Shaping an antibody Fv against a DUF4224 domain-containing protein

This site on a DUF4224 domain-containing protein poses a mixed chemical problem. Its loops display aromatic and aliphatic side chains beside exposed backbone, while nearby helices carry charged residues. A binder must cover the greasy surfaces without leaving buried polar groups short of partners.

Target sequence: MKHFYNSKDVKELLGLGSLRTAQLRIQSLNEELKSKGYWIERGKIPITFFHEKYPYIEKKGAKEDDKTA

Starting Fv: VH: EVQLLESGGGLVQPGGSLRLSCAASGFTVSDYIMSWVRQAPGKGLEWVSSITPDGDRTYYADSVKGRFTISRDNSKNTLYLQMNSLRAEDTAVYYCARGTPLSKGQQAGLDVWGQGTTVTVSS VL: QAVLTQPASLSASPGASASLTCTLRSGLSVADEGIYWYQQKPGSPPQYLLRYQSESRKQQGSGVPSRFSGSKDASANAGILLISGLQSEDEADYYCMILLEPALVFGGGTKLTVL

Modelled complex:
Amino acid sequence: MKHFYNSKDVKELLGLGSLRTAQLRIQSLNEELKSKGYWIERGKIPITFFHEKYPYIEKKGAKEDDKTA
Amino acid sequence: EVQLLESGGGLVQPGGSLRLSCAASGFTVSDYIMSWVRQAPGKGLEWVSSITPDGDRTYYADSVKGRFTISRDNSKNTLYLQMNSLRAEDTAVYYCARGTPLSKGQQAGLDVWGQGTTVTVSS
Amino acid sequence: QAVLTQPASLSASPGASASLTCTLRSGLSVADEGIYWYQQKPGSPPQYLLRYQSESRKQQGSGVPSRFSGSKDASANAGILLISGLQSEDEADYYCMILLEPALVFGGGTKLTVL
Repeated sequence: MKHFYNSKDVKELLGLGSLRTAQLRIQSLNEELKSKGYWIERGKIPITFFHEKYPYIEKKGAKEDDKTA
Repeated sequence: EVQLLESGGGLVQPGGSLRLSCAASGFTVSDYIMSWVRQAPGKGLEWVSSITPDGDRTYYADSVKGRFTISRDNSKNTLYLQMNSLRAEDTAVYYCARGTPLSKGQQAGLDVWGQGTTVTVSS
Repeated sequence: QAVLTQPASLSASPGASASLTCTLRSGLSVADEGIYWYQQKPGSPPQYLLRYQSESRKQQGSGVPSRFSGSKDASANAGILLISGLQSEDEADYYCMILLEPALVFGGGTKLTVL
């Protein structure tokens, strides 16, 4: 089960022009988490926090996991 | 067919309150991000508020934060905007709009708009 | 500085093309933004035209003719709405929008006159 997005994921989800831009976005989001006292891991962002900040983006993979009925 | 219909606009004094409604048909509001956008007379479009599909999160423009509350009633397929402490600068046509369905995590736009309801805040 | 800048007005002849620009302020890059376009005729609500991120990430609004298309001018840091084969009914206000999440940010609009 995936718990984090990496920079490749973020680039694809946001439609960014470069991987470097995605890395900078992750860095900015992680600075916010760190300021709130959370542990961060460089180059990754928690999926739940990402979607809190980007409410207009459908969660990647969630529908695929819910198709089993 | 997909439609949105706003109601509840009117004339109100500064400091007053109004509740706007937006009845949806042809789709289920809880499947979409829903938004309110306003347009002051002779002016451009201004985003007011949005609510996520599950209703977990609400978002507001700084100009309305603390005064306006977006909500929805899924059993009635209806979106609401409670407007309190109204000011003259809140005078506008208020539109409800549906987020565009997207794939592969693309961002949603506003693909369906209602006809709008007019709010006038005047002494 | 406004987040999105659009010229206030533009005129073009029937049958010609109009190129409407939406310039992002410094600090934002058009390469990183999906640009949404809306048409509004007097007395009517806005109508969704299209979204353009790239040729592989674009969406045409329902019932919107293909003569409406999106592109970008990276050197100008701008989104572009191209309207070809202009018709008199294309006379309207045109708004661009981007998602500066969680906010939806609109440009000031361009009044297109078809003479």

Nothing here is measured experimentally; structures and binding effects alike are computational predictions. Binder residues are marked VH or VL, and numbering runs sequentially along each chain rather than by an antibody scheme. Each mutant is built on the running best, initially the starting Fv, and compared with it.

Q: VH S50, in CDR-H2, touches target Y56 and hydrogen-bonds to it. In what direction, if any, would S to Y at position 50 move predicted binding?

A: Downward, so serine stays. The mutant cannot be placed on the target with confidence. A bulky ring probably cannot reproduce the hydrogen bond made by serine's short side chain.

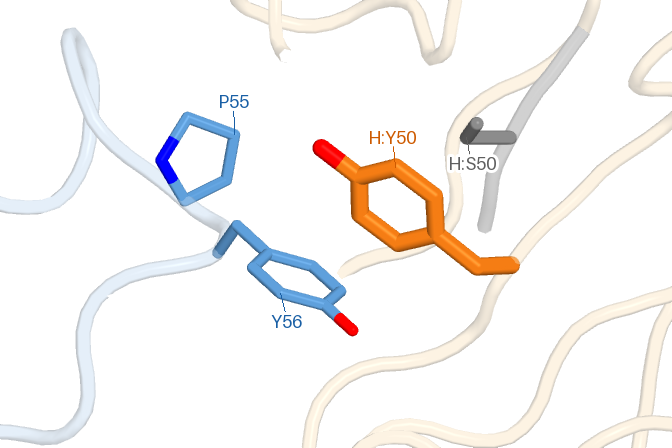
S to Y at VH position 50, with the old side chain gray, the new one orange, and target P55 and Y56 blue. Only one of the repeated predictions is pictured each time, with dashes for its possible hydrogen bonds; the discussion ignores those that don't recur across predictions.

Q: VL P102, in CDR-L3, rests against target P55, and its backbone hydrogen-bonds to target Y56. Does P to V at position 102 gain or lose predicted affinity?

A: It gains predicted affinity and becomes the running best. Valine keeps both interactions. Elsewhere, VL Q53 adds a hydrogen bond to the backbone of target L14, while VL E101 lets go of target P55 and Y56. Removing proline's constraint may let the loop settle differently.

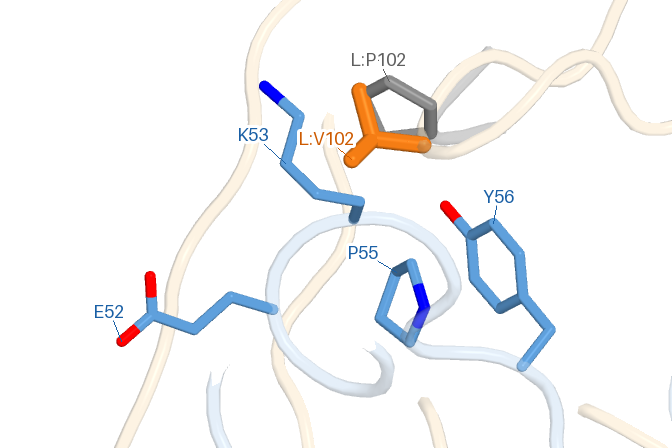
P to V at VL position 102, with target E52, K53, P55 and Y56.

Q: VH I33, in CDR-H1, lies against target Y56. Might I to W at position 33 make this a weaker binder in the predictions?

A: Yes, a far weaker predicted binder, and isoleucine stays. No reliable arrangement of the complex emerges. Tryptophan is probably too large for the space beside target Y56, which several binder residues already share.

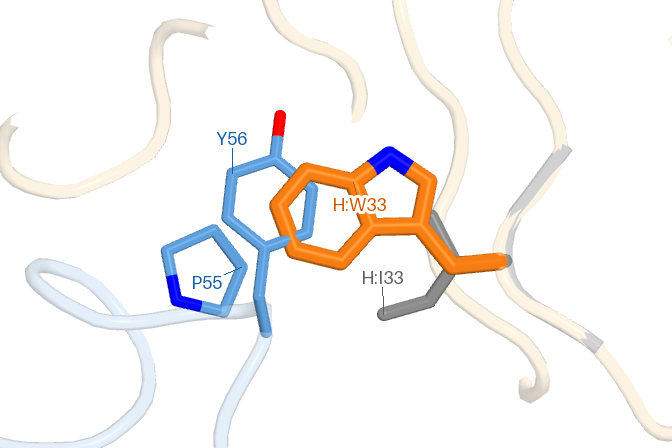
I to W at VH position 33, overlaid on the earlier design's pose, with target P55 and Y56.

Q: VL E101, in CDR-L3, now contacts target Y54. Is E to M at position 101 a predicted improvement over the running best?

A: Yes, a predicted improvement, and it is carried forward. Methionine touches both target K53 and Y54. Its flexible, uncharged chain likely suits the aromatic ring and the hydrocarbon stretch of lysine better than a carboxylate, which is costly to strip of water.

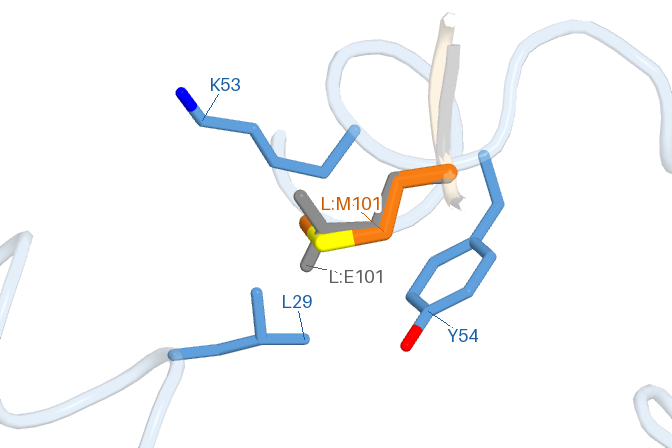
E to M at VL position 101, with target L29, K53 and Y54.

Q: VL R57, in CDR-L2, hydrogen-bonds to the backbone of target E12 and leans on target G15. Which way, if any, would R to Y at position 57 move computed binding?

A: Sharply downward, so arginine stays. The mutant's placement is too uncertain to assign contacts. Arginine carries hydrogen-bond donors on a long, flexible chain, a reach that a rigid ring probably cannot match.

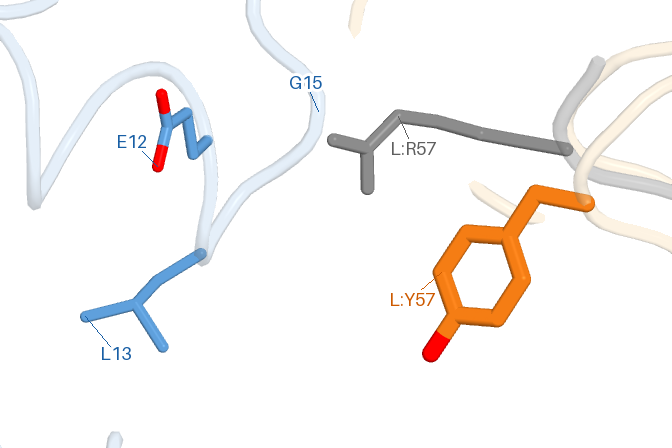
R to Y at VL position 57, with target E12, L13 and G15.

Q: In CDR-L1, VL L28 makes no consistent target contact, and VL A31 only grazes target G15 and G17. Does combining L to I at position 28 with A to G at position 31 gain or lose predicted affinity?

A: It loses a great deal of predicted affinity, and neither mutation is kept. Contacts at both positions are essentially unchanged and do not explain the loss. The loop's shape or flexibility may be altered, but neither mutation can be singled out.

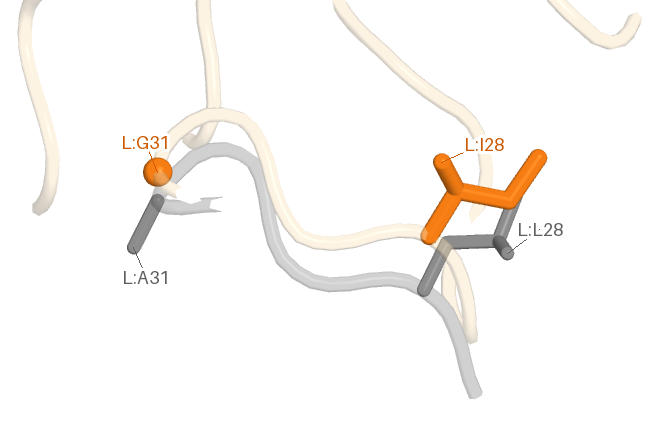
L to I at VL position 28 and A to G at VL position 31, with no target residue close enough to draw.

Q: VL D32, in CDR-L1, touches target L16 and hydrogen-bonds to the backbone of target G17. Would D to Y at position 32 be expected to weaken binding?

A: Yes, predicted binding is much weaker, so aspartate remains. The modelling finds no trustworthy fit for this mutant. A short carboxylate is well suited to accepting a backbone hydrogen bond, and tyrosine likely gives that up while crowding the target loop.

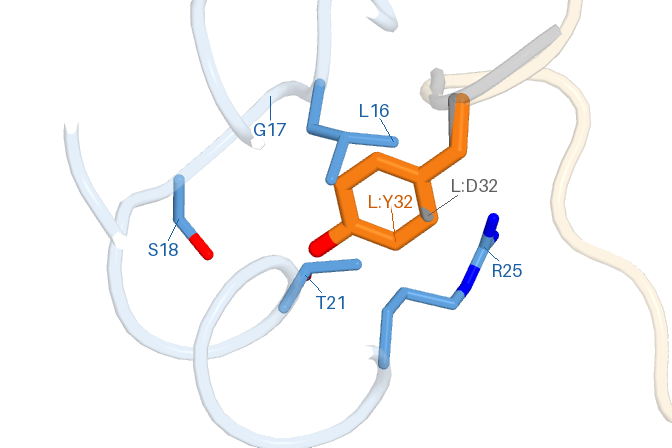
D to Y at VL position 32, overlaid on the earlier design's pose, with target L16, G17, S18, T21 and R25.

Q: VL L104, in CDR-L3, sits against target Y56. Does L to F at position 104 improve predicted binding over the running best?

A: No, it is a predicted step backward, and leucine stays. Phenylalanine still touches target Y56, and VH Y59 and VL V102 now do too. However, VH S50 stops packing against it, VH Y59 loses its hydrogen bond to the target E52 backbone, and VL V102 loses a contact with target K53. The larger ring seems to displace its neighbours.

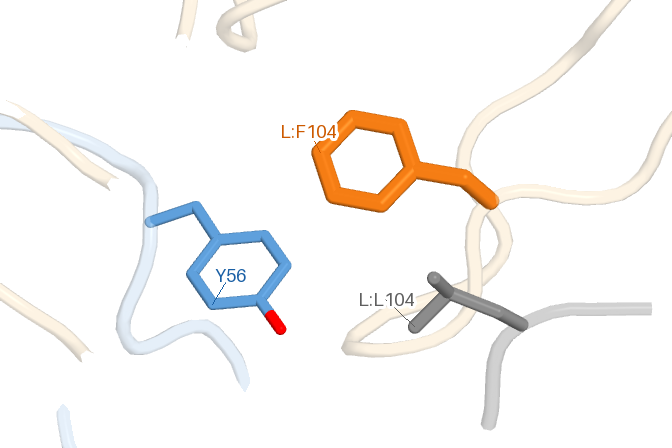
L to F at VL position 104, with target Y56.

Q: VH L102, in CDR-H3, only brushes target E58, while VL M101 contacts target K53 and Y54. In what direction, if any, would L to Y at VH position 102 plus M to E at VL position 101 move predicted binding?

A: Downward, and both are dropped. The tyrosine likewise just brushes target E58, and the glutamate keeps target Y54 but loses K53. Undoing the earlier methionine gain plausibly contributes, though the tyrosine's own effect is unknown.

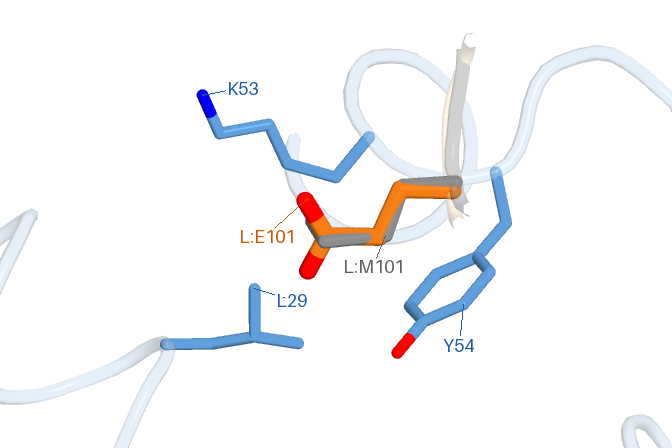
M to E at VL position 101, with target L29, K53 and Y54.

Q: VL R57 still bonds to the backbone of target E12 and touches target G15. Does R to N at position 57 gain or lose computed affinity?

A: It loses computed affinity by a large margin, so arginine stays. Asparagine makes no lasting target contact, and VL Q53 loses its hydrogen bond to the target L14 backbone. Together with the tyrosine result, this suggests that a polar group is not enough, and that arginine's length or charge matters.

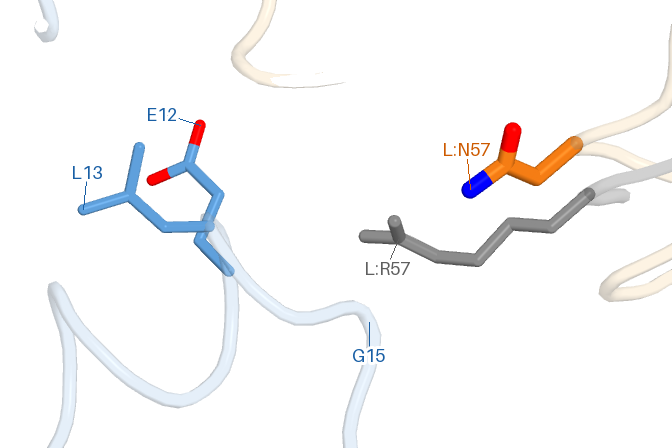
R to N at VL position 57, with target E12, L13 and G15.

Q: VL V102 touches target K53 and P55, and its backbone hydrogen-bonds to target Y56. Might V to S at position 102 give a weaker predicted binder?

A: Not weaker; it is predicted to be stronger, in fact, and becomes the running best. Serine keeps the interactions with target P55 and Y56 but loses K53, so the contacts do not explain the gain. Since valine outranks proline and serine outranks valine, this position may prefer a freer backbone and a small polar side chain.

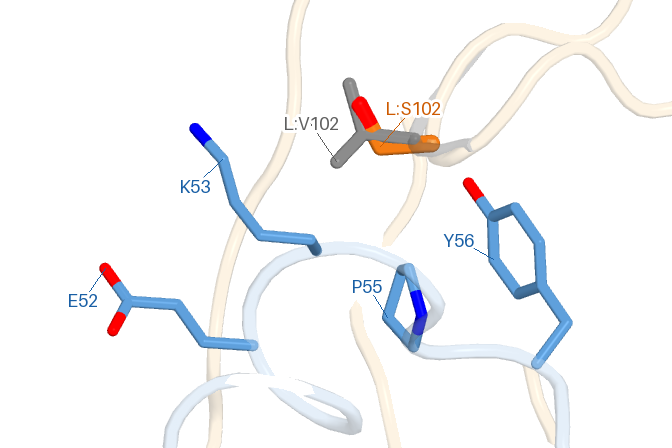
V to S at VL position 102, with target E52, K53, P55 and Y56.

Q: VH S50 retains its contact and hydrogen bond with target Y56. With CDR-L3 now altered, is S to Y at position 50 a predicted improvement?

A: No, it is again a predicted step backward, and serine stays. Tyrosine touches target P55 and Y56 but lacks serine's hydrogen bond, and VL S102 loses its backbone bond to target Y56. Meanwhile, VH L102 gains backbone-to-backbone bonds with target Y56 and E58, and VH S103 reaches target E58. These gains apparently do not make up for the lost bonds.

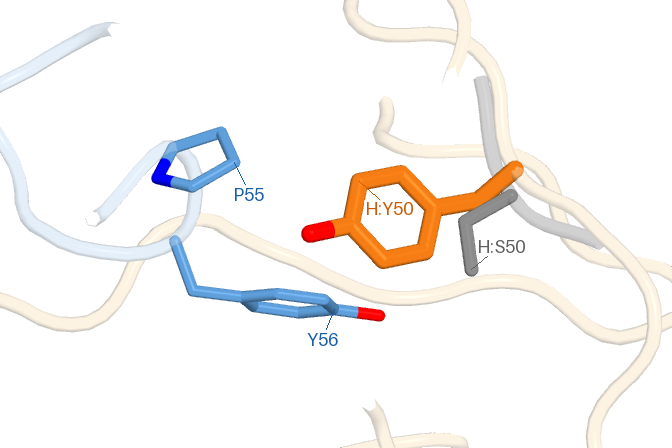
S to Y at VH position 50, with target P55 and Y56.

Q: VH Q107, in CDR-H3, now makes only glancing contact with target Y56. Which way, if any, would Q to G at position 107 move modelled binding?

A: Neither way; modelled binding stays about level, and the running best is unchanged. Glycine's contact with target Y56 is similarly faint, suggesting that the glutamine side chain contributes little here.

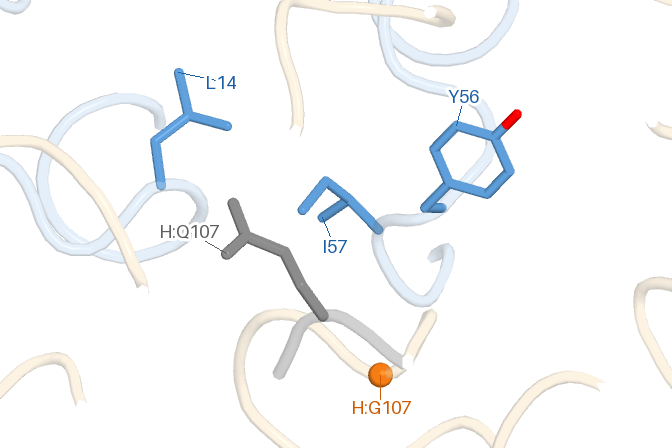
Q to G at VH position 107, with target L14, Y56 and I57.

Q: VH G55, in CDR-H2, has no persistent target contact, and VH Q107 skims target Y56. Does G to E at position 55 together with Q to G at position 107 gain or lose predicted affinity?

A: It gains predicted affinity, and both mutations are carried forward. Neither new residue consistently touches the target, so direct contacts offer no explanation. Because the mutation at position 107 is about neutral alone, the glutamate appears to matter, either by itself or in combination with the glycine.

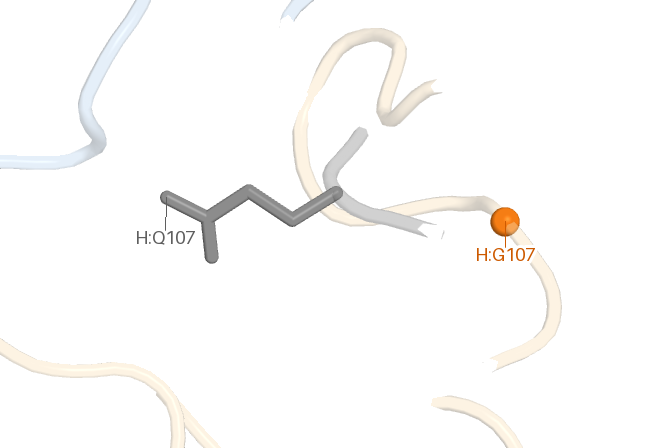
Q to G at VH position 107, with the old binder overlaid on the new pose and no target residue close enough to draw.

Q: VH Y59, in CDR-H2, lies against target P55 and hydrogen-bonds to the backbone of target E52. Would Y to F at position 59 be expected to make a weaker binder?

A: Yes, a weaker predicted binder, so tyrosine stays. Phenylalanine keeps the contact with target P55 but has no hydroxyl for the hydrogen bond, which is the likely reason for the loss.

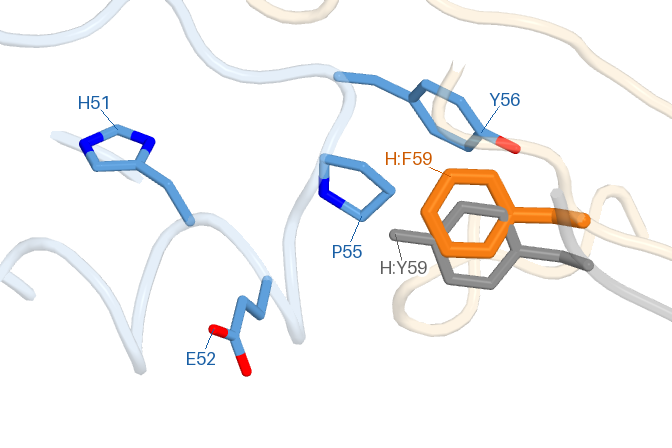
Y to F at VH position 59, with target H51, E52, P55 and Y56.

The best design overall carries G to E at VH position 55, Q to G at VH position 107, E to M at VL position 101 and P to S at VL position 102. It is predicted to bind far better than the starting Fv, and its interface is modelled with confidence.

Final Fv: VH: EVQLLESGGGLVQPGGSLRLSCAASGFTVSDYIMSWVRQAPGKGLEWVSSITPDEDRTYYADSVKGRFTISRDNSKNTLYLQMNSLRAEDTAVYYCARGTPLSKGQGAGLDVWGQGTTVTVSS VL: QAVLTQPASLSASPGASASLTCTLRSGLSVADEGIYWYQQKPGSPPQYLLRYQSESRKQQGSGVPSRFSGSKDASANAGILLISGLQSEDEADYYCMILLMSALVFGGGTKLTVL

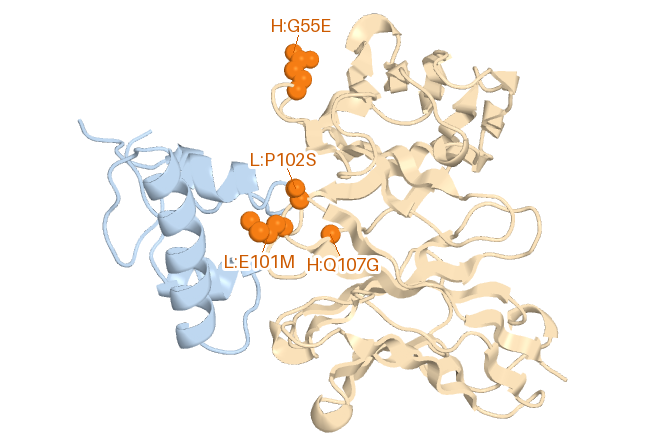
The whole final complex, with the target pale blue, the binder pale orange and side chains that differ from the start as orange spheres.

The predictions favor a binder that surrounds target Y56 with modestly sized side chains: aliphatic VH I33, VL L99 and VL L104, plus the small hydrogen-bonding VH S50. Beside these, they favor methionine at VL 101 against target K53 and Y54, serine at VL 102 against target P55, and tyrosine at VH 59 to bond with the target E52 backbone. In the final model, CDR-H3 also pairs its backbone with target Y56 and E58 through VH L102. The combination of VH E55 and VH G107 is favored for reasons the contacts leave unclear.

Along target E12 to G17, the predictions favor polar side chains that reach the backbone: VL D32, VL Q53 and the long VL R57. In the final model, that arginine also forms a salt bridge with target E12, as VL E33 does with target R25. The predictions argue against swapping VL D32 or VL R57 for tyrosine, shortening VL R57, removing the VH Y59 hydroxyl, making the paired mutations at VL 28 and 31, and crowding target Y56 with aromatic rings at VH 33, VH 50 or VL 104.